The binder covers a patch of a Sutterellaceae thioesterase domain-containing protein where an exposed strand edge runs beside a helix, with loops and the end of the chain around the rim.

Target sequence: MHSVFSKPFTIHFSDCDSTGLVFHPHFFRWAVDTEEAFFREILGEKIFGPGVTDQIYAPMAGIQAEFSAPLRAGDKVEFRLWIEQLGWSSIRWAFEIMKDDSPAVKIAETLVFTQLQPDGTFKAMEITENYRRKMAPYVKDDDEPGLRFRS

Starting binder: GRKRRLIMIVLYNYPISEEKAIAFGKELARMLKEFGGKPISAFELKRRKDGTLVLEIYQDDPDAEDEEPFDPDAEPIYIIDENGNVIPVEN

In silico complex, binder last:
Amino acid sequence: MHSVFSKPFTIHFSDCDSTGLVFHPHFFRWAVDTEEAFFREILGEKIFGPGVTDQIYAPMAGIQAEFSAPLRAGDKVEFRLWIEQLGWSSIRWAFEIMKDDSPAVKIAETLVFTQLQPDGTFKAMEITENYRRKMAPYVKDDDEPGLRFRS
Amino acid sequence: GRKRRLIMIVLYNYPISEEKAIAFGKELARMLKEFGGKPISAFELKRRKDGTLVLEIYQDDPDAEDEEPFDPDAEPIYIIDENGNVIPVEN
């Protein structure tokens, strides 16, 4: 049984189109926001950007999403984040938006940690032992079915 | 030949209009470009056998061999090209 990083959220009118439904690209922004909160709160890491030491980046390598129910302005939801798989340089995140104890949105996202080199290129880098230890409680067991999408 | 990698799959498990799915695909293209990835080569809006929509997003990647669709039985409806043009399939 793994831990889940969880944040309550209320959907704002500014997140929605003229029909009151969430504009779907915001789901990906919220996944990234939740990942940044995890880095900050669990790993103790400041947000990536200019002036951050070591020039460490985590570009996205792939995303799979399933939208199962519409979300509307005023909905009270729960953002849930955990790790499906932790590799040498990569994290496969699982993100869900829960409404009424049911996932309305499921996103699986793979990030690859990279470091900017002095010559301007990016090179995959090993996730440190310190990070692995802090992330380990949130990693799904290999024998669990994981985040599932309709095929 | 040109290589492309399937980088994003969006499954809709409830009714959504093709117009909304297209508008969503266009905005996703803009966002993915802003995140500094390799160029997006195509967005393909498809209809699955059960009538639901799926959006498949491809990126040019000369180092990849990932050209298989997520759902090979899904029928393509529209292609959204790198300039945002919406092209009906078989029209």

The binder's first strand pairs with the target's strand from Ala61 to Phe67, while its first helix lies against the target's His24, Pro25 and Phe28. Nothing here is measured in a lab: every structure and every effect comes from computation. Substitutions are always in the binder, and each step builds on the best design so far.

The first step changes leucine 11 to phenylalanine, methionine 31 to isoleucine and phenylalanine 70 to arginine. Leu11 makes backbone hydrogen bonds to target Ala65 and Phe67 and rests on Glu66; Met31 touches target Pro25, and Phe70 target Ser151. With these substitutions, the binder is predicted to bind far worse. No reliable pose emerges, so there are no contacts to explain the loss.

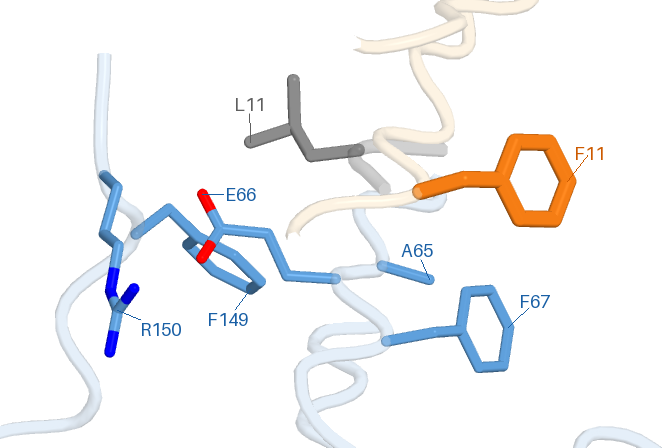
Leucine 11 to phenylalanine near target Ala65, Glu66 and Phe67, with the old side chain gray, the new one orange and target residues blue. In every panel, a dashed line is a polar contact in that particular model; the text goes by what most predictions agree on, which may be fewer bonds.

Next comes phenylalanine 24 to glutamine, replacing a ring that sits against target His24, Pro25, Phe28 and Phe67. This design is flagged as probably tighter than the start. Gln24 lies along target Phe23, His24 and Pro25 and hydrogen bonds to His24, including its backbone. A polar partner for that histidine seems worth more than the lost aromatic contacts. Gln24 is carried forward.

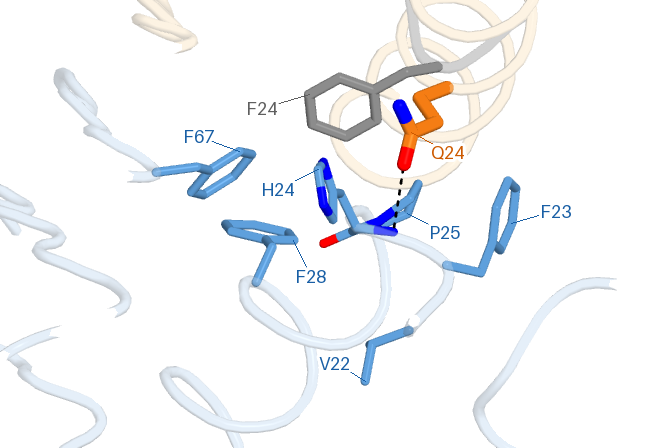
Phenylalanine 24 to glutamine, with target Phe23, His24, Pro25, Phe28 and Phe67.

Methionine 8 to glutamine is paired with arginine 30 to lysine. Met8 contacts target Ile63, and Arg30 lies near the like-charged target Arg29. Carrying both, the binder forms a much weaker predicted interaction than the best design so far. Gln8 touches target Phe28 and Ile63, while Lys30 finds no lasting partner. An amide may be poorly suited to those hydrophobic neighbors, though the substitutions are not tested apart.

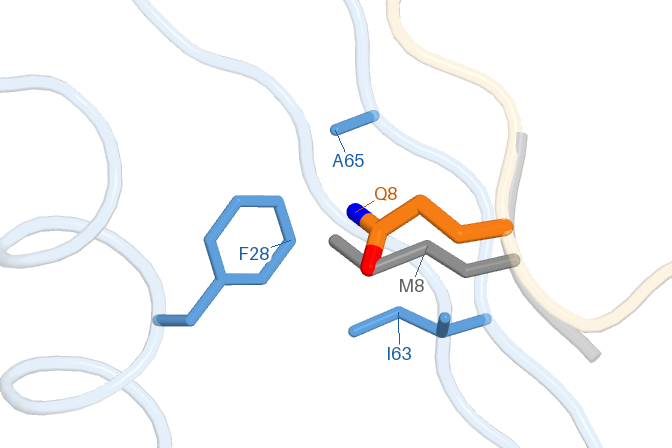
Methionine 8 to glutamine, with target Phe28, Ile63 and Ala65.

Tyrosine 12 to lysine replaces a ring nestled against target His24 and Phe67. If this substitution is made, the binder is expected to bind far worse. Lys12 lies against target Glu66 and makes a backbone hydrogen bond to Phe67. The pose shifts, with binder Met8 taking over from Ile7 in pairing with target Ile63. The ring probably helps hold the strands in register.

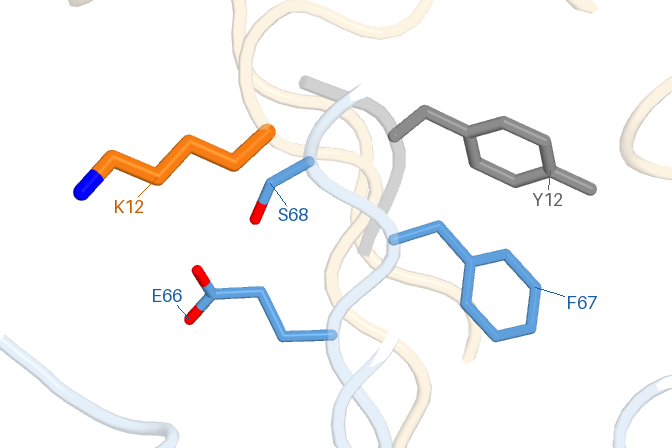
Tyrosine 12 to lysine near target Glu66, Phe67 and Ser68, with the old binder laid onto the new pose.

The following step combines tyrosine 12 to lysine with isoleucine 16 to leucine and arginine 30 to glutamine. Besides Tyr12's ring contacts, Ile16 grazes target His24 and Arg30 is near target Arg29. The prediction is for much looser binding. Lys12 forms a salt bridge with target Glu66, but the strand slips again; Leu16 remains marginal and Gln30 has no stable contact. An ion pair apparently cannot replace the ring.

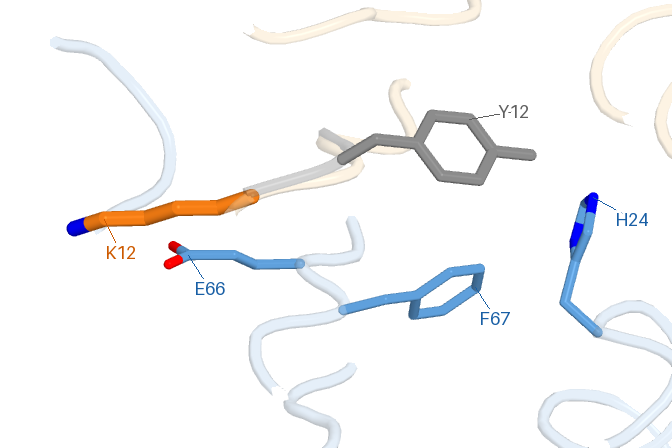
Tyrosine 12 to lysine, with target His24, Glu66 and Phe67.

Now isoleucine 7 to glutamate accompanies aspartate 50 to glutamate. Ile7 touches target Ala61 and pairs with the Ile63 backbone; Asp50 forms a salt bridge with target Arg150. The modelled interaction is weaker than that of the best design so far. These contacts survive and Glu7 adds a hydrogen bond to the target's Gly62 backbone, but binder Arg5 loses its bond to Ala61. Shielding a carboxylate from water may cost more than the new bond repays.

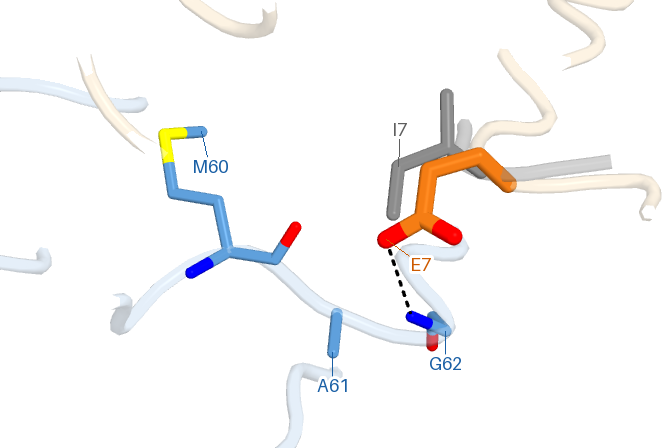
Isoleucine 7 to glutamate, with target Met60, Ala61 and Gly62.

The next pair is asparagine 13 to aspartate and glutamate 27 to tyrosine. Asn13 hydrogen bonds to target Glu66 and Arg150, and Glu27 rests on target Phe23 and Pro25. With both changed, the binder is predicted to bind worse. Tyr27 keeps the same neighbors, while Asp13 gains a salt bridge to Arg150 but brings negative charge close to Glu66. A neutral amide, able to donate and accept hydrogen bonds, plausibly fits better between opposite charges.

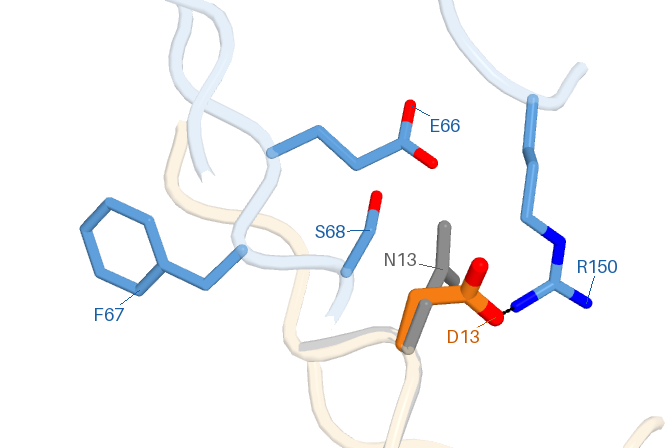
Asparagine 13 to aspartate, with target Glu66, Phe67, Ser68 and Arg150.

Methionine 31 to glutamine comes with arginine 48 to lysine. Met31 now touches target Pro25, Phe28 and Arg29, and Arg48 hydrogen bonds to the backbone of target Arg150 and Ser151. This design is probably looser than the best design so far, by prediction. Gln31 only brushes Pro25, and Lys48 scarcely reaches the target's tail. Either loss could matter; lysine lacks arginine's broad fan of hydrogen bond donors.

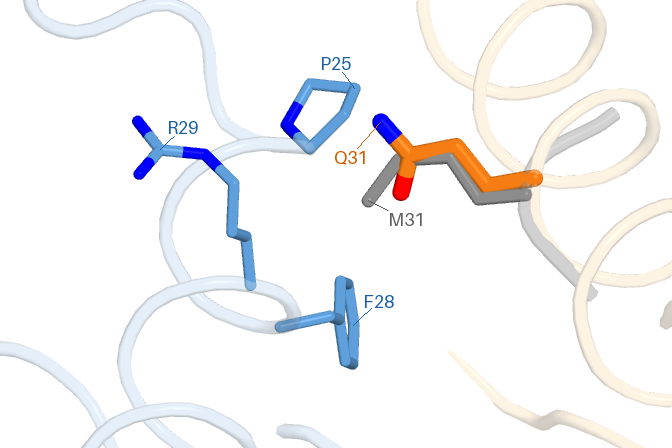
Methionine 31 to glutamine, with target Pro25, Phe28 and Arg29.

Another step makes methionine 8 to tyrosine, isoleucine 9 to valine and arginine 30 to glutamate. Met8 touches target Ile63, Ile9 pairs with target Ile63 and Ala65 and leans on Gln64, and Arg30 neighbors target Arg29. The computed interaction is much weaker. Tyr8 reaches target Phe28 as well as Ile63, but Val9 retains only its Ala65 bond, and Glu30 forms no lasting pair with Arg29. A bulky ring beside a shortened side chain may disturb strand pairing.

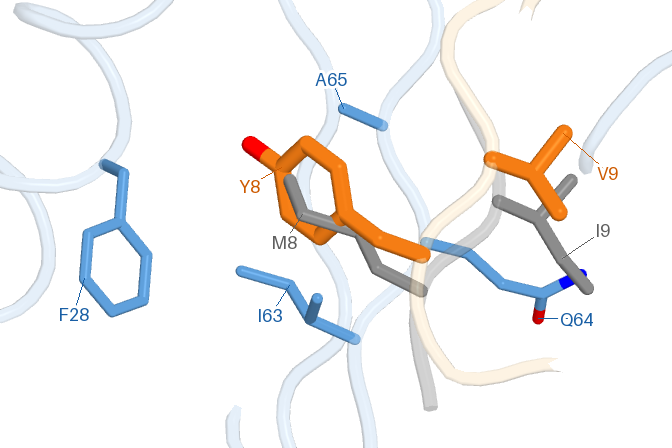
Isoleucine 9 to valine and methionine 8 to tyrosine, with target Phe28, Ile63, Gln64 and Ala65.

Arginine 5 to tyrosine, isoleucine 16 to leucine and glutamate 27 to arginine follow together. Arg5 bonds to the target's Ala61 backbone, Ile16 skims target His24, and Glu27 contacts target Phe23 and Pro25. If all three are made, the binder is expected to bind far worse. Tyr5 keeps the bond and Leu16 stays peripheral, while Arg27 loses Pro25. Such modest contact changes do not explain so large a drop.

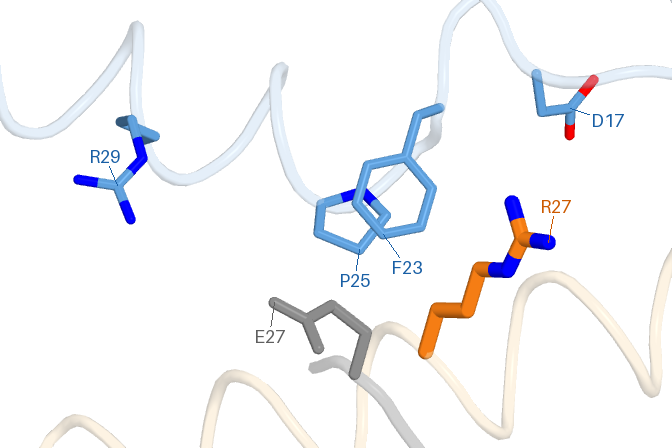
Glutamate 27 to arginine, with target Asp17, Phe23, Pro25 and Arg29.

Leucine 11 to asparagine alters the residue that pairs with target Ala65 and Phe67 and lies over Glu66. Predicted binding is about the same as for the best design so far, and the substitution is not kept. Asn11 preserves all those contacts, suggesting that this position works mainly through its backbone.

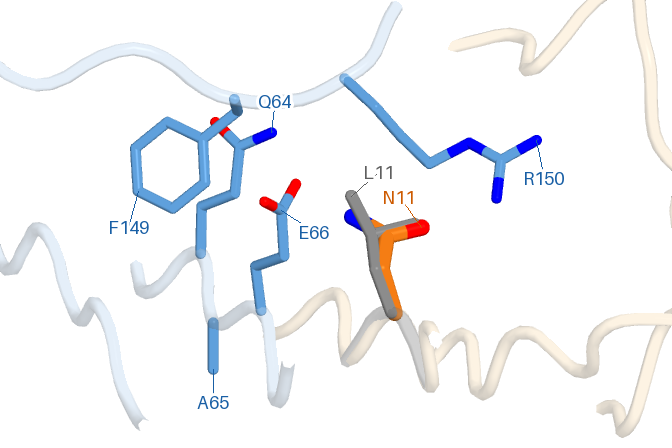
Leucine 11 to asparagine, with target Gln64, Ala65, Glu66, Phe149 and Arg150.

Then come isoleucine 9 to leucine, isoleucine 16 to phenylalanine and glutamine 24 to aspartate. Ile9 pairs with the target strand and touches Gln64, Ile16 hardly meets target His24, and Gln24 hydrogen bonds to that histidine. Carrying these, the binder forms a stronger predicted interaction. Leu9 preserves the strand contacts, Phe16 settles against His24, and Asp24 keeps a hydrogen bond to it. Giving the histidine both a ring and a carboxylate may help, though no single substitution can be credited. All three are carried forward.

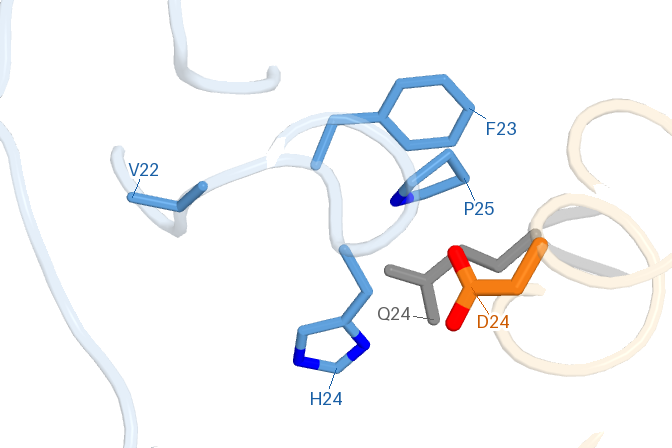
Glutamine 24 to aspartate, with target Val22, Phe23, His24 and Pro25.

Tyrosine 12 to histidine changes the ring lying against target His24 and Phe67. With it, the binder is predicted to bind far worse. His12 still touches Phe67 but no longer His24. As with lysine, the likely problem is losing a side chain that spans both target rings; a smaller aromatic seems insufficient.

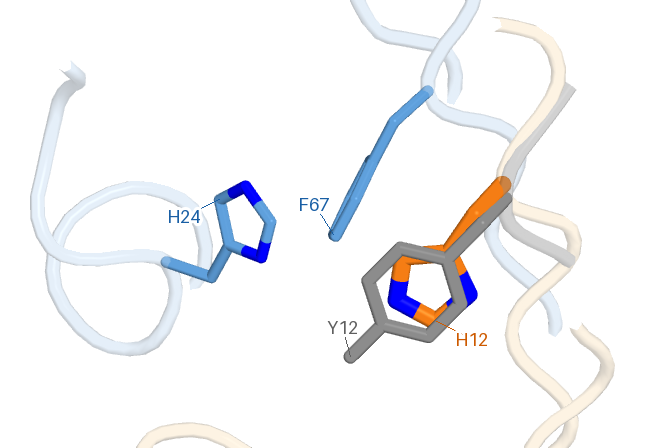
Tyrosine 12 to histidine, with target His24 and Phe67.

Leucine 28 to phenylalanine is combined with methionine 31 to glutamine. Leu28 touches target Pro25 and Phe28, and Met31 target Pro25 and Arg29. The pair is flagged as probably tighter than the best design so far. The binder's new Phe28 contacts target His24, Pro25, Phe28 and Phe67, the same set its original Phe24 touched. Gln31 hydrogen bonds to the target's Pro25 backbone and rests on Pro25 and Phe28. Glutamine made little contact here earlier, so its value may depend on its neighbors. Both are carried forward.

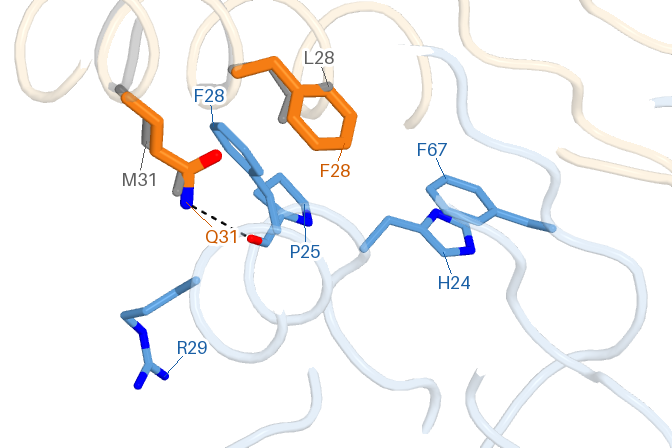
Leucine 28 to phenylalanine and methionine 31 to glutamine, with target His24, Pro25, Phe28, Arg29 and Phe67.

Next are lysine 20 to histidine and glutamine 31 to alanine. Lys20 makes a salt bridge to target Asp17 and a hydrogen bond to Thr19, while Gln31 holds target Pro25 and Phe28. The modelled interaction is much weaker. His20 only grazes Asp17, and Ala31 has no persistent contact. The binder's helix probably suffers from losing polar anchors at two separate points.

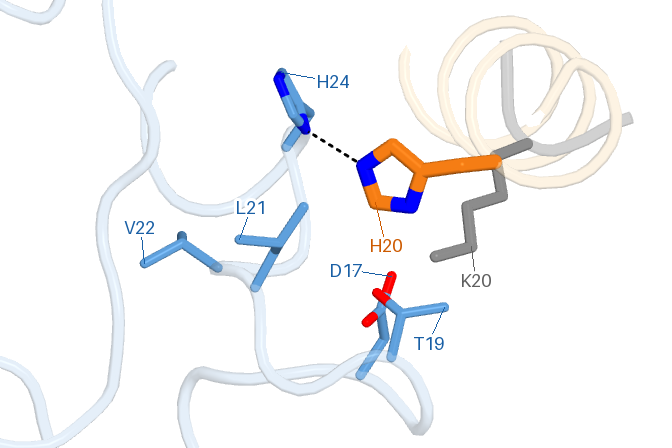
Lysine 20 to histidine, with target Asp17, Thr19 and His24.

Leucine 9 to serine, leucine 11 to tyrosine and tyrosine 12 to proline all fall on the pairing strand. Leu9 and Leu11 bond to the target backbone and touch Gln64, Glu66 and Phe149, while Tyr12 meets target His24 and Phe67. With these made, the binder is expected to bind far worse, and no dependable pose is found. Proline is a plausible cause, since it removes the ring and fits strands poorly, but it is not tested alone.

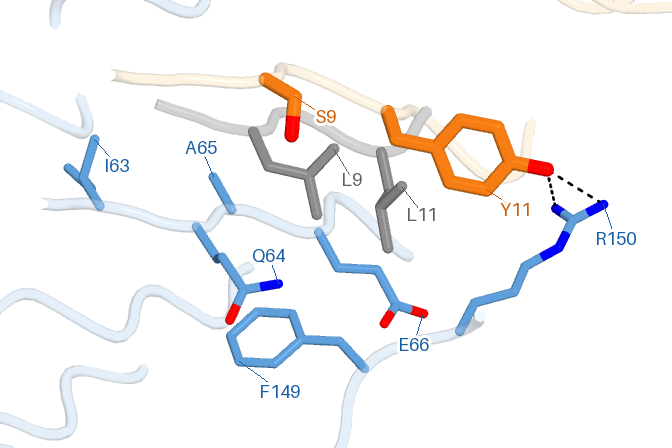
Leucine 11 to tyrosine and leucine 9 to serine, with target Ile63, Gln64, Ala65, Glu66 and Phe149.

Leucine 11 to isoleucine reshapes a residue that pairs with target Ala65 and Phe67 and touches Glu66 and Phe149. Its predicted binding is essentially indistinguishable from that of the best design so far, so leucine stays. Ile11 loses Phe149 but keeps the rest, again suggesting that the backbone bonds matter most.

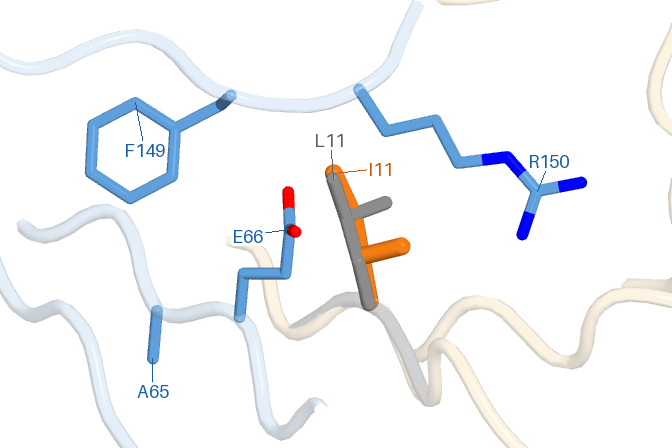
Leucine 11 to isoleucine, with target Ala65, Glu66, Phe149 and Arg150.

The best design overall differs from the start at Leu9, Phe16, Asp24, Phe28 and Gln31. It is predicted to bind far better, with a confidently modelled interface.

Final binder: GRKRRLIMLVLYNYPFSEEKAIADGKEFARQLKEFGGKPISAFELKRRKDGTLVLEIYQDDPDAEDEEPFDPDAEPIYIIDENGNVIPVEN

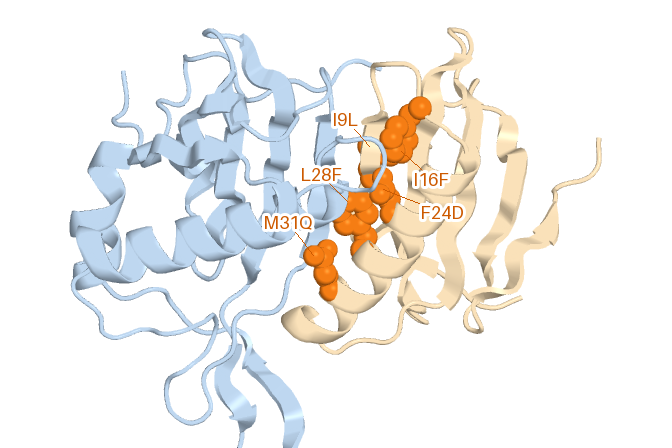
The whole final complex, with the target pale blue, the binder pale orange and side chains that differ from the start as orange spheres.

For this target, the predictions favor a binder strand paired in register with target Ile63, Ala65 and Phe67, through binder positions 7, 9 and 11. They favor hydrophobic side chains at 7 to 9 and, most clearly, tyrosine at 12 spanning target His24 and Phe67. Position 11 accepts leucine, isoleucine or asparagine, although both designs with a ring there, among other changes, lose their pose.

Around the target's helix, the favored binder has a hydrogen bonding side chain at 24 for His24. With less certainty, because they arrive alongside other substitutions, it has phenylalanines at 16 and 28 and glutamine at 31 reaching target Pro25. At the rim it keeps Lys20 for target Asp17, neutral Asn13 between target Glu66 and Arg150, and Arg48 and Asp50 for the target's tail. The predictions argue against replacing binder Tyr12, crowding or charging the pairing strand, and shortening the polar anchors, and they suggest that a new salt bridge is no guarantee of a gain.